# Reading a nanobody interface with an ANTAR domain

The target is an ANTAR domain-containing protein from Micromonosporaceae, and the sequence may represent just one of its domains.

Target sequence: MQTALRSRVLIEQAKGVLAERLKLDMAEAFTLLRGDARNHNRRLSDLAQAIVDGTEQIPPATVANPPR

The site is largely helical, with loop residues around it. It offers hydrophobic side chains, including L18, L22, L32 and L33, alongside polar ones such as E28, D36, N39, H40, R42 and E56. The binder is a nanobody of 118 residues.

Starting binder sequence: QVQLVESGGGLVQPGGSLRLSCVDSRSIISTYINNWYRQAPGKERELVAALTTGGNPRYADSVKGRFTISRDNAKNTVYLQMRDLKPEDTAVYYCNLLSLSSGGGSPWGQGTQVTVSS

Backbone model:
Amino acid sequence: MQTALRSRVLIEQAKGVLAERLKLDMAEAFTLLRGDARNHNRRLSDLAQAIVDGTEQIPPATVANPPR
Amino acid sequence: QVQLVESGGGLVQPGGSLRLSCVDSRSIISTYINNWYRQAPGKERELVAALTTGGNPRYADSVKGRFTISRDNAKNTVYLQMRDLKPEDTAVYYCNLLSLSSGGGSPWGQGTQVTVSS
């Protein structure tokens, strides 16, 4: 119970970060979060935690840097 | 592993139109924000258009009203429809995906050359 609640909180927090940083609605943010986690074989809650604590830094939607 | 392939570029006269395609071998374009960039010789690469996971488009001011980004999930393809092309649109055009995981973004492809010549 506590683990499932903690994971849900982290996921909602990460969605909020994505929605604000990337100017997405909450459904769009969840699609991105879930898709990236699946595509990198990461637990959704682990990716969410990394976004919330800043381990994964989210680039701004409107800024592009030249490729290295 | 991940490969995005751009095509559809060419030589056109001012006022002409082209449709660029970006094909994704992994079938993941709908799970990411899809971007089109361009780079002219001697200039920095710039974001031209973006399409969110929900299908909401965004454009650089220099192309608003002339370019349209879209996606066909069944074909794993993102398009950039360019209309009323101008010489300043001359550049190599690249597509890319915005990734959340560090080091997980798609590599840059070869791009597709667009040349608008009077």
């Amino acid at each position: 119970m506590q683990t499932a609640l903690r994971s849900r909180v982290l996921i909602e927090q990460a969605k909020g970060v994505l929605a604000e940083r990337l100017k997405l609605d909450m459904a769009e943010a969840f699609t991105l979060l879930r898709g990236d986690a699946r595509n990198h074989n990461r637990r959704l809650s682990d990716l969410a935690q990394a976004i919330v604590d800043g381990t994964e830094q989210i680039p701004p939607a409107t800024v592009a840097n030249p490729p290295r | 592993q991940v490969q995005l392939v751009e095509s559809g570029g060419g030589l056109v006269q001012p006022g002409g139109s082209l449709r660029l395609s970006c094909v994704d071998s992994r079938s993941i374009i709908s799970t990411y924000i899809n971007n089109w960039y361009r780079q002219a010789p001697g200039k920095e690469r710039e974001l031209v258009a973006a399409l969110t996971t929900g299908g909401n488009p965004r454009y650089a001011d220099s192309v608003k009203g002339r370019f349209t980004i879209s996606r066909d999930n069944a074909k794993n393809t993102v398009y950039l429809q360019m209309r009323d092309l101008k010489p300043e649109d001359t550049a190599v055009y690249y597509c890319n995906l915005l990734s959340l995981s560090s080091g997980g973004g798609s590599p840059w492809g070869q791009g597709t050359q667009v040349t608008v010549s009077s």

Numbering runs sequentially along each chain, without an antibody scheme. All structures and binding effects here are model predictions, and experiments might show something different. Each variant is made from, and compared with, the best design so far, called the incumbent. Mutations are always in the binder.

## The binding loops and the helical face

What does S99->K + S101->Y, in CDR3, do to the starting design?

Prediction: Binding is reduced. Both serines donate or accept hydrogen bonds at target D36, and S101 also bonds to target R42. K99 only grazes target P59, while Y101 keeps just the contact with target H40. Small hydroxyl side chains may suit this polar patch, though the two mutations cannot be judged separately. The starting design remains the incumbent.

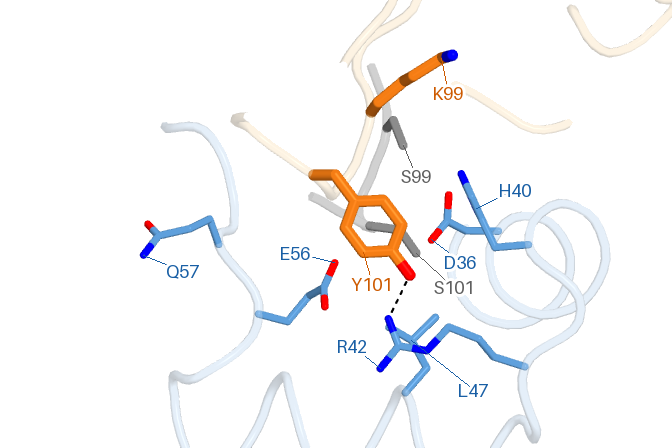
S99->K + S101->Y near target D36, H40 and R42, with old side chains in gray, new ones in orange and target residues in blue. The close-ups each come from a single predicted structure, whose polar contacts are dashed; the text follows the consensus of the predictions, so the two can differ.

How does T31->S, in CDR1, fare?

Prediction: This mutation improves predicted binding. The binder's threonine rests against target G35 and hydrogen-bonds to target N39. Serine, a methyl group smaller, keeps the G35 contact but loses the bond, and binder Y37 and L98 also give up contacts. These losses do not explain the gain. S31 is carried forward.

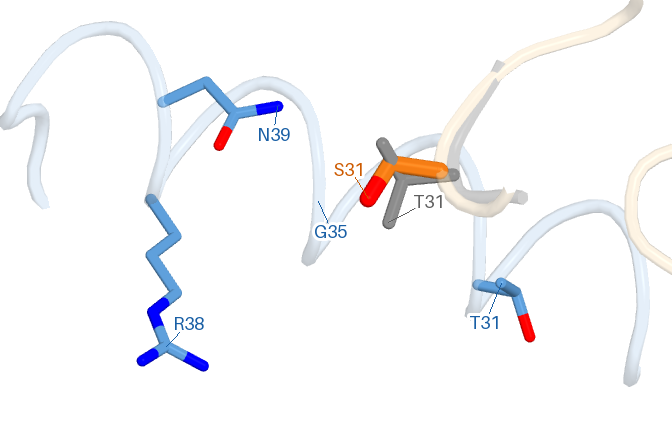
T31->S in the binder, beside target G35 and N39.

What follows from T52->Y in CDR2 + L100->K in CDR3?

Prediction: Binding is greatly reduced, and the variant cannot be placed reliably on the target. In the incumbent, T52 touches target L24 and hydrogen-bonds to E28, while L100 nestles among target L18, L32, L33 and I58. Burying a lysine's charge there would probably be costly, and tyrosine may crowd position 52. Neither mutation is kept.

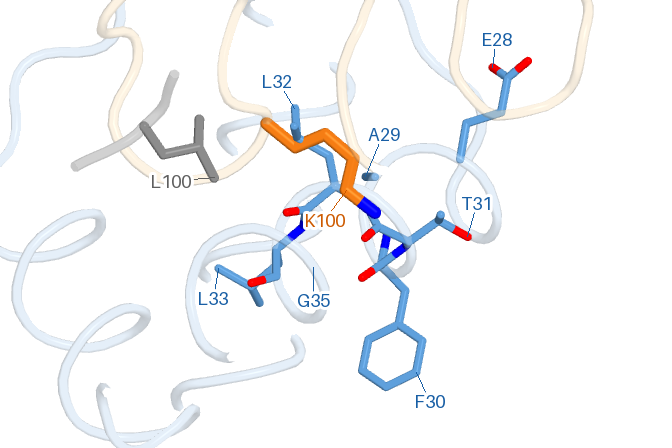
L100->K near target L32 and L33, with the variant laid onto the incumbent's pose.

And T53->P in CDR2 + S101->T in CDR3?

Prediction: The pair improves predicted binding. P53 stays against target T31 but loses threonine's contact with L32 and its hydrogen bond to the E28 backbone. T101 preserves serine's bonds to target D36 and R42 and its contact with H40. Binder L100 now reaches target L47, while S31 leaves target G35. Proline and β-branched threonine may each steady a loop, but either could be responsible. Both join the incumbent.

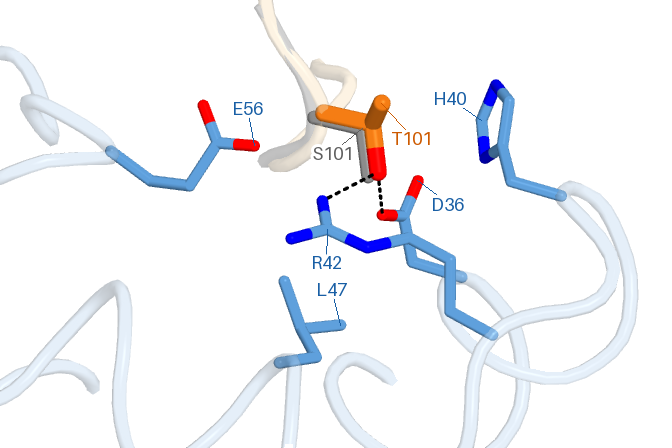
S101->T among target D36, H40 and R42.

## The polar patch from D36 to E56

What happens with Y32->S in CDR1 + T101->S in CDR3?

Prediction: Binding is reduced. Binder Y32 lays its ring against target L32 and D36 and hydrogen-bonds to D36 and N39. Serine also has a hydroxyl, but with its short reach it merely brushes L32. Binder S99 loses its bond to D36 too. Since S101 keeps the same partners as T101, the missing tyrosine is the likelier cause. The incumbent stands.

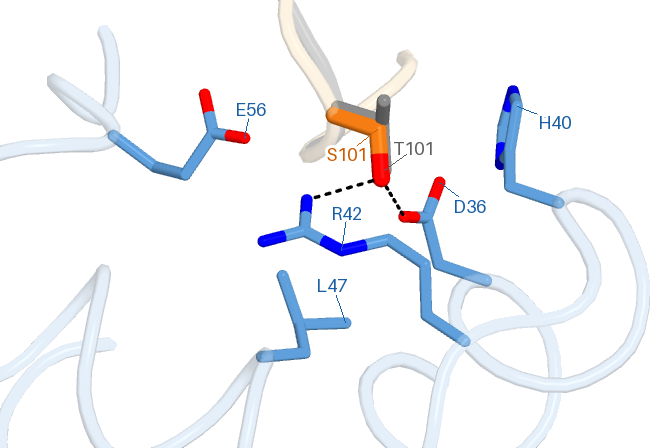
T101->S beside target D36, H40 and R42.

Where does S99->H + T101->Y, both in CDR3, lead?

Prediction: Predicted binding is reduced here. H99 gives up serine's bond to target D36 and only skims D36, H40 and P59. Y101 trades threonine's bonds to D36 and R42 for a backbone bond to target E56. Binder L100 also loses its backbone bond to D36 and its contact with target L33. A large ring at 101 may displace the loop, although it is not tested alone. The variant is dropped.

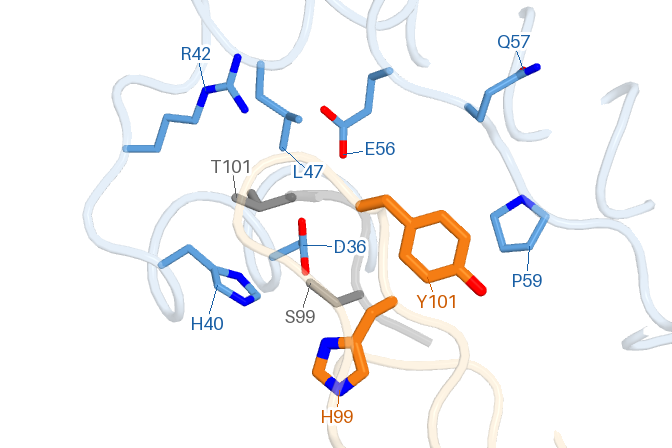
S99->H + T101->Y near target D36, H40, R42 and E56.

What about S102->R, one step further along CDR3?

Prediction: Binding is essentially unchanged. Serine bonds to target E56 through both its side chain and its backbone. Arginine keeps the backbone bond and replaces the other with one to the backbone of target T55. The exchange looks roughly even, suggesting that this position has room for a long side chain. The incumbent keeps S102.

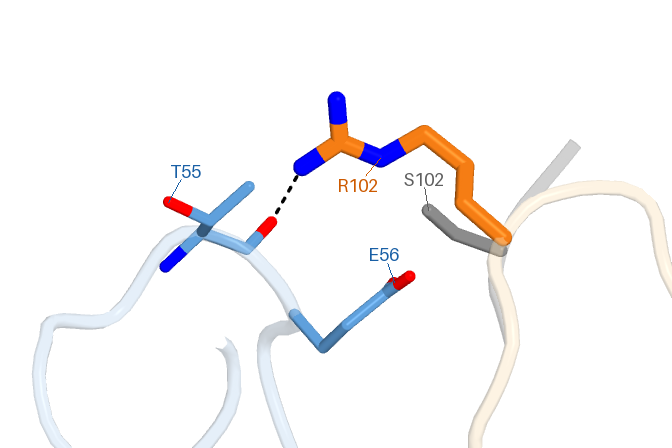
S102->R beside target T55 and E56.

How does the same loop respond to T101->R?

Prediction: The result is reduced binding. Arginine forms salt bridges with target D36 and E56 and a hydrogen bond to H40. However, it gives up threonine's hydrogen bonds to D36 and R42 and brings its positive charge close to that of R42. Binder S99 loses D36, and L100 loses target L18 and L33. Repulsion and a disturbed loop plausibly outweigh the new ion pairs, so T101 stays.

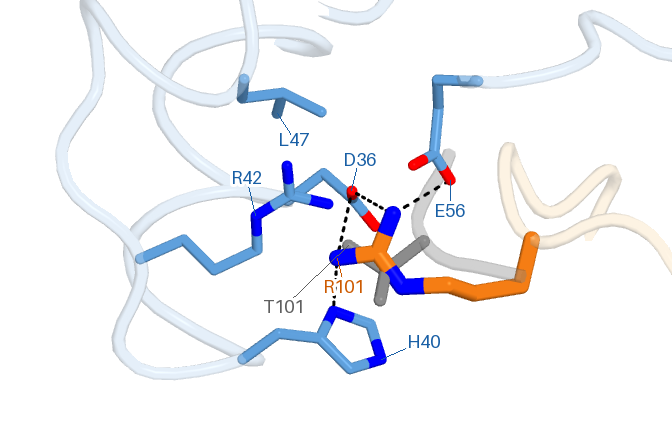
T101->R among target D36, H40, R42 and E56.

## CDR1 position 32 and the flanking loops

What is the effect of Y32->F in CDR1 + G54->I in CDR2?

Prediction: Binding is sharply reduced. Phenylalanine lacks tyrosine's hydroxyl, so the hydrogen bonds to target D36 and N39 vanish and the ring contacts only N39. I54 leans on target E28 but loses the backbone bond that glycine makes to it, perhaps because isoleucine cannot adopt the same backbone shape. New nonpolar contacts elsewhere do not compensate. Either mutation could dominate, and neither is retained.

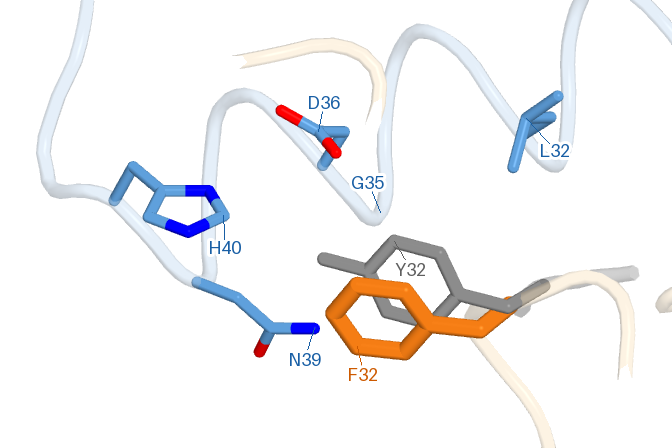
Y32->F near target L32, D36 and N39.

What comes of Y32->R in CDR1 + R58->L in CDR2?

Prediction: A large reduction in binding, with no dependable structure for the complex. The incumbent's R58 lies along target K23 and hydrogen-bonds to the backbone of L22 and K23, which a leucine side chain cannot do. Arginine at 32 might in principle pair with target D36, but it lacks tyrosine's shape. Two attachment points change at once, so the cause is uncertain. The incumbent holds.

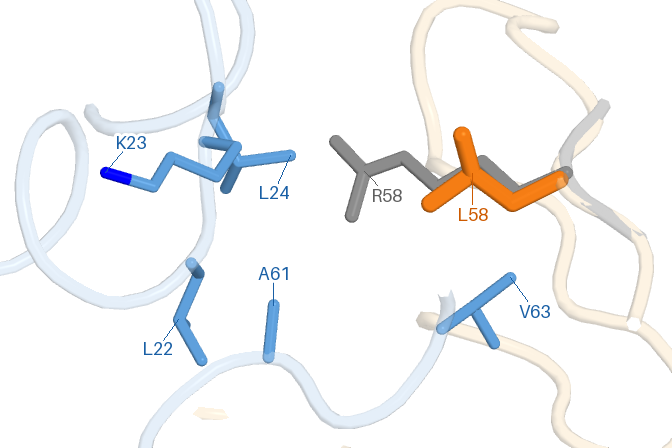
R58->L near target L22, K23 and L24, with the variant superposed on the incumbent's pose.

How does Y32->I in CDR1 + L100->I in CDR3 turn out?

Prediction: Predicted binding is strongly reduced. I32 makes only glancing contact with target L32 and N39, without tyrosine's hydrogen bonds. I100 keeps its backbone bond to target D36 and still touches L18 and L32, but exchanges L33, L47 and I58 for I51. Binder G54 also loses its bond to target E28. Isoleucine's earlier branch may fit the pocket less well, though losing Y32 could account for much of the drop. Both mutations are discarded.

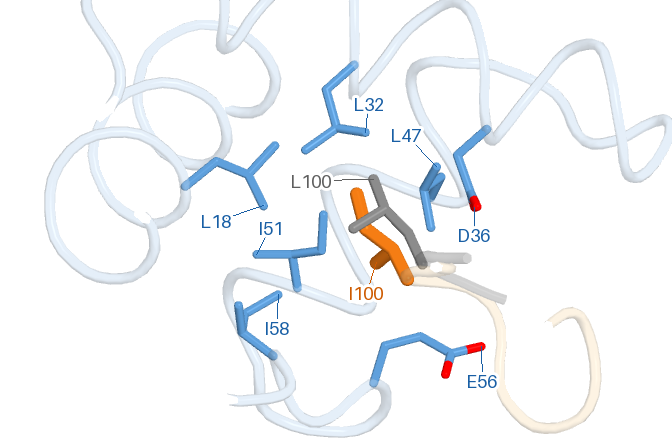
L100->I among target L18, L32, L47, I51 and I58.

## CDR3 in and around the hydrophobic pocket

What does L98->W, in CDR3, bring?

Prediction: Binding is reduced. Leucine contacts target L22 and P59, and tryptophan keeps these while adding target I58. The contacts alone do not explain the decline, though the bulky ring may fit only with some strain. Touching more of the target is not necessarily better, and L98 remains.

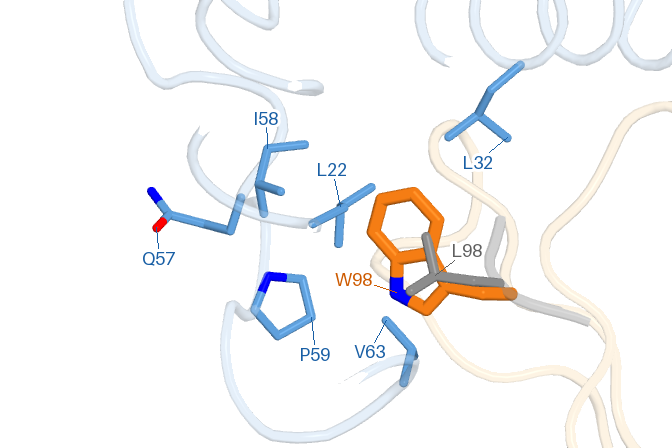
L98->W near target L22, I58 and P59.

What happens with P57->A in CDR2 + S99->H in CDR3?

Prediction: Binding is improved. Neither proline nor alanine at 57 makes lasting contact with the target. H99 swaps serine's hydrogen bond to target D36 for one to target H40. Histidine did not make this bond alongside Y101, so its fit may depend on having threonine there. The new bond could explain the gain, but so could an indirect effect of A57 on CDR2. This variant becomes the incumbent.

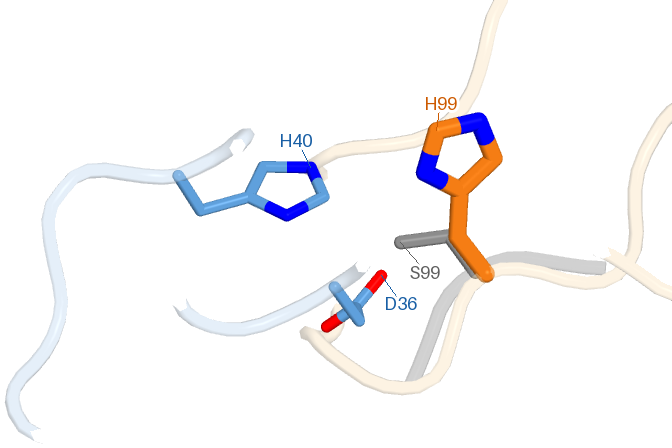
S99->H beside target D36 and H40.

How does S30->A in CDR1 + L100->G in CDR3 compare?

Prediction: Binding is heavily reduced, and no trustworthy binding arrangement emerges. Binder S30 only brushes target T31, whereas L100 fills the space among target L18, L32, L33, L47 and I58. Glycine would leave that pocket empty and make the loop more flexible, so it is the more probable cause. The incumbent is retained.

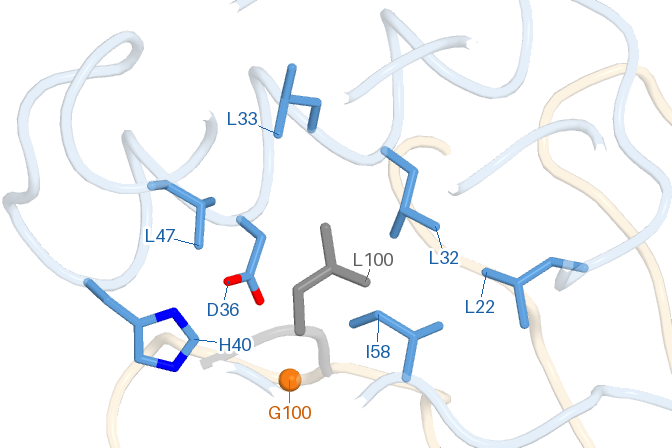
L100->G near target L32, L33, L47 and I58, with the variant placed on the incumbent's pose.

What follows from Y59->M in CDR2 + T101->H in CDR3?

Prediction: The pair greatly reduces predicted binding. Binder Y59 has only a faint contact with target V63, and methionine has no steady partner. H101 bonds to target E56 but abandons D36, H40 and R42. Binder H99 loses its bond to H40, and L100 loses target L47 and its backbone bond to D36. As with tyrosine and arginine, bulk at 101 seems to unsettle the neighbors, although M59 may contribute. Neither is adopted.

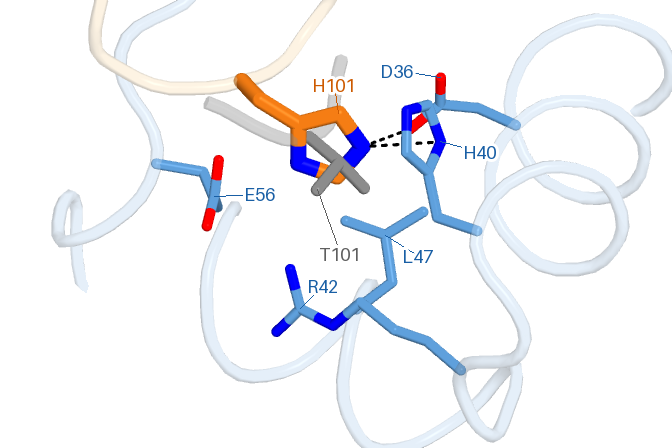
T101->H near target D36, H40, R42 and E56.

And what of L100->S + S102->R, both in CDR3?

Prediction: Binding is reduced by a wide margin, and the binder's position becomes uncertain. The incumbent uses L100 to fill the hydrophobic pocket and S102 to bond to target E56. S102->R alone makes little difference in an earlier incumbent, which points to L100->S. A small, polar serine is a poor substitute among leucines and isoleucines. The incumbent stays.

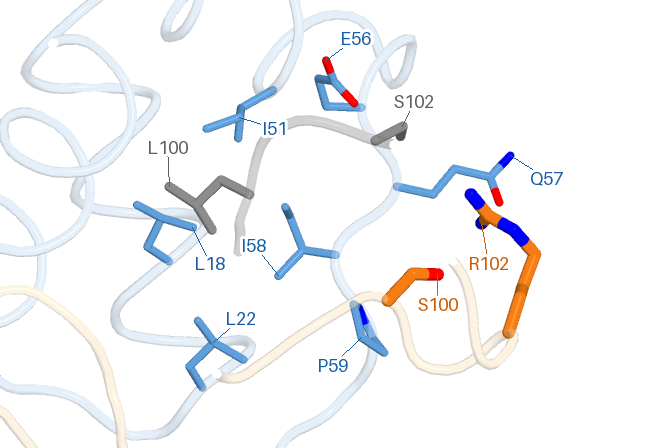
L100->S + S102->R near target L18, E56 and I58, with the variant laid onto the incumbent's pose.

## What this target wants from a binder

The best design overall carries T31->S + T53->P + P57->A + S99->H + S101->T. Its predicted binding is greatly improved over the start, and its interface is modelled with confidence.

Final binder sequence: QVQLVESGGGLVQPGGSLRLSCVDSRSIISSYINNWYRQAPGKERELVAALTPGGNARYADSVKGRFTISRDNAKNTVYLQMRDLKPEDTAVYYCNLLHLTSGGGSPWGQGTQVTVSS

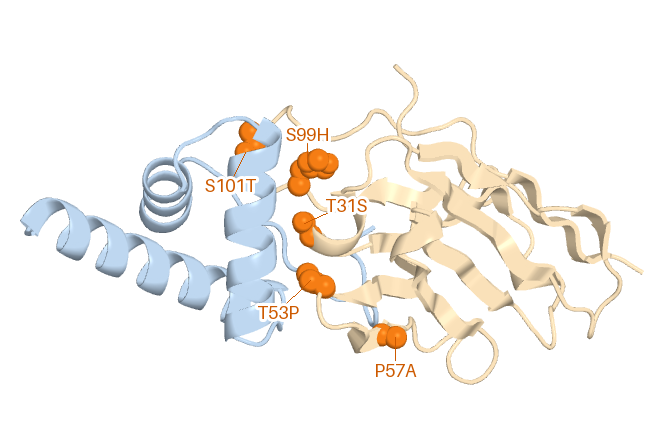
The final complex, with the target in pale blue, the binder in pale orange and side chains that differ from the start as orange spheres.

The predictions favor a hydrophobic anchor surrounded by well-placed hydrogen bonds. Binder L100 fills the pocket formed by target L18, L32, L33, L47 and I58. Next to it, position 101 suits a small hydroxyl side chain, threonine in the best design, that links target D36 and R42. Binder Y32 supplies both a ring against target L32 and a hydroxyl near D36 and N39. In CDR2, binder T52, G54 and N56 hold target E28, while R58 grips the target backbone at L22 and K23.

The models also favor serine at binder position 31 and, as pairs, P53 with T101 and A57 with H99. Position 102 accepts serine or arginine. They disfavor bulk at 101, even when it brings salt bridges, and tryptophan at 98. Every variant that replaces Y32 or L100 is predicted to bind less well, so although those mutations always have a companion, both residues are best preserved.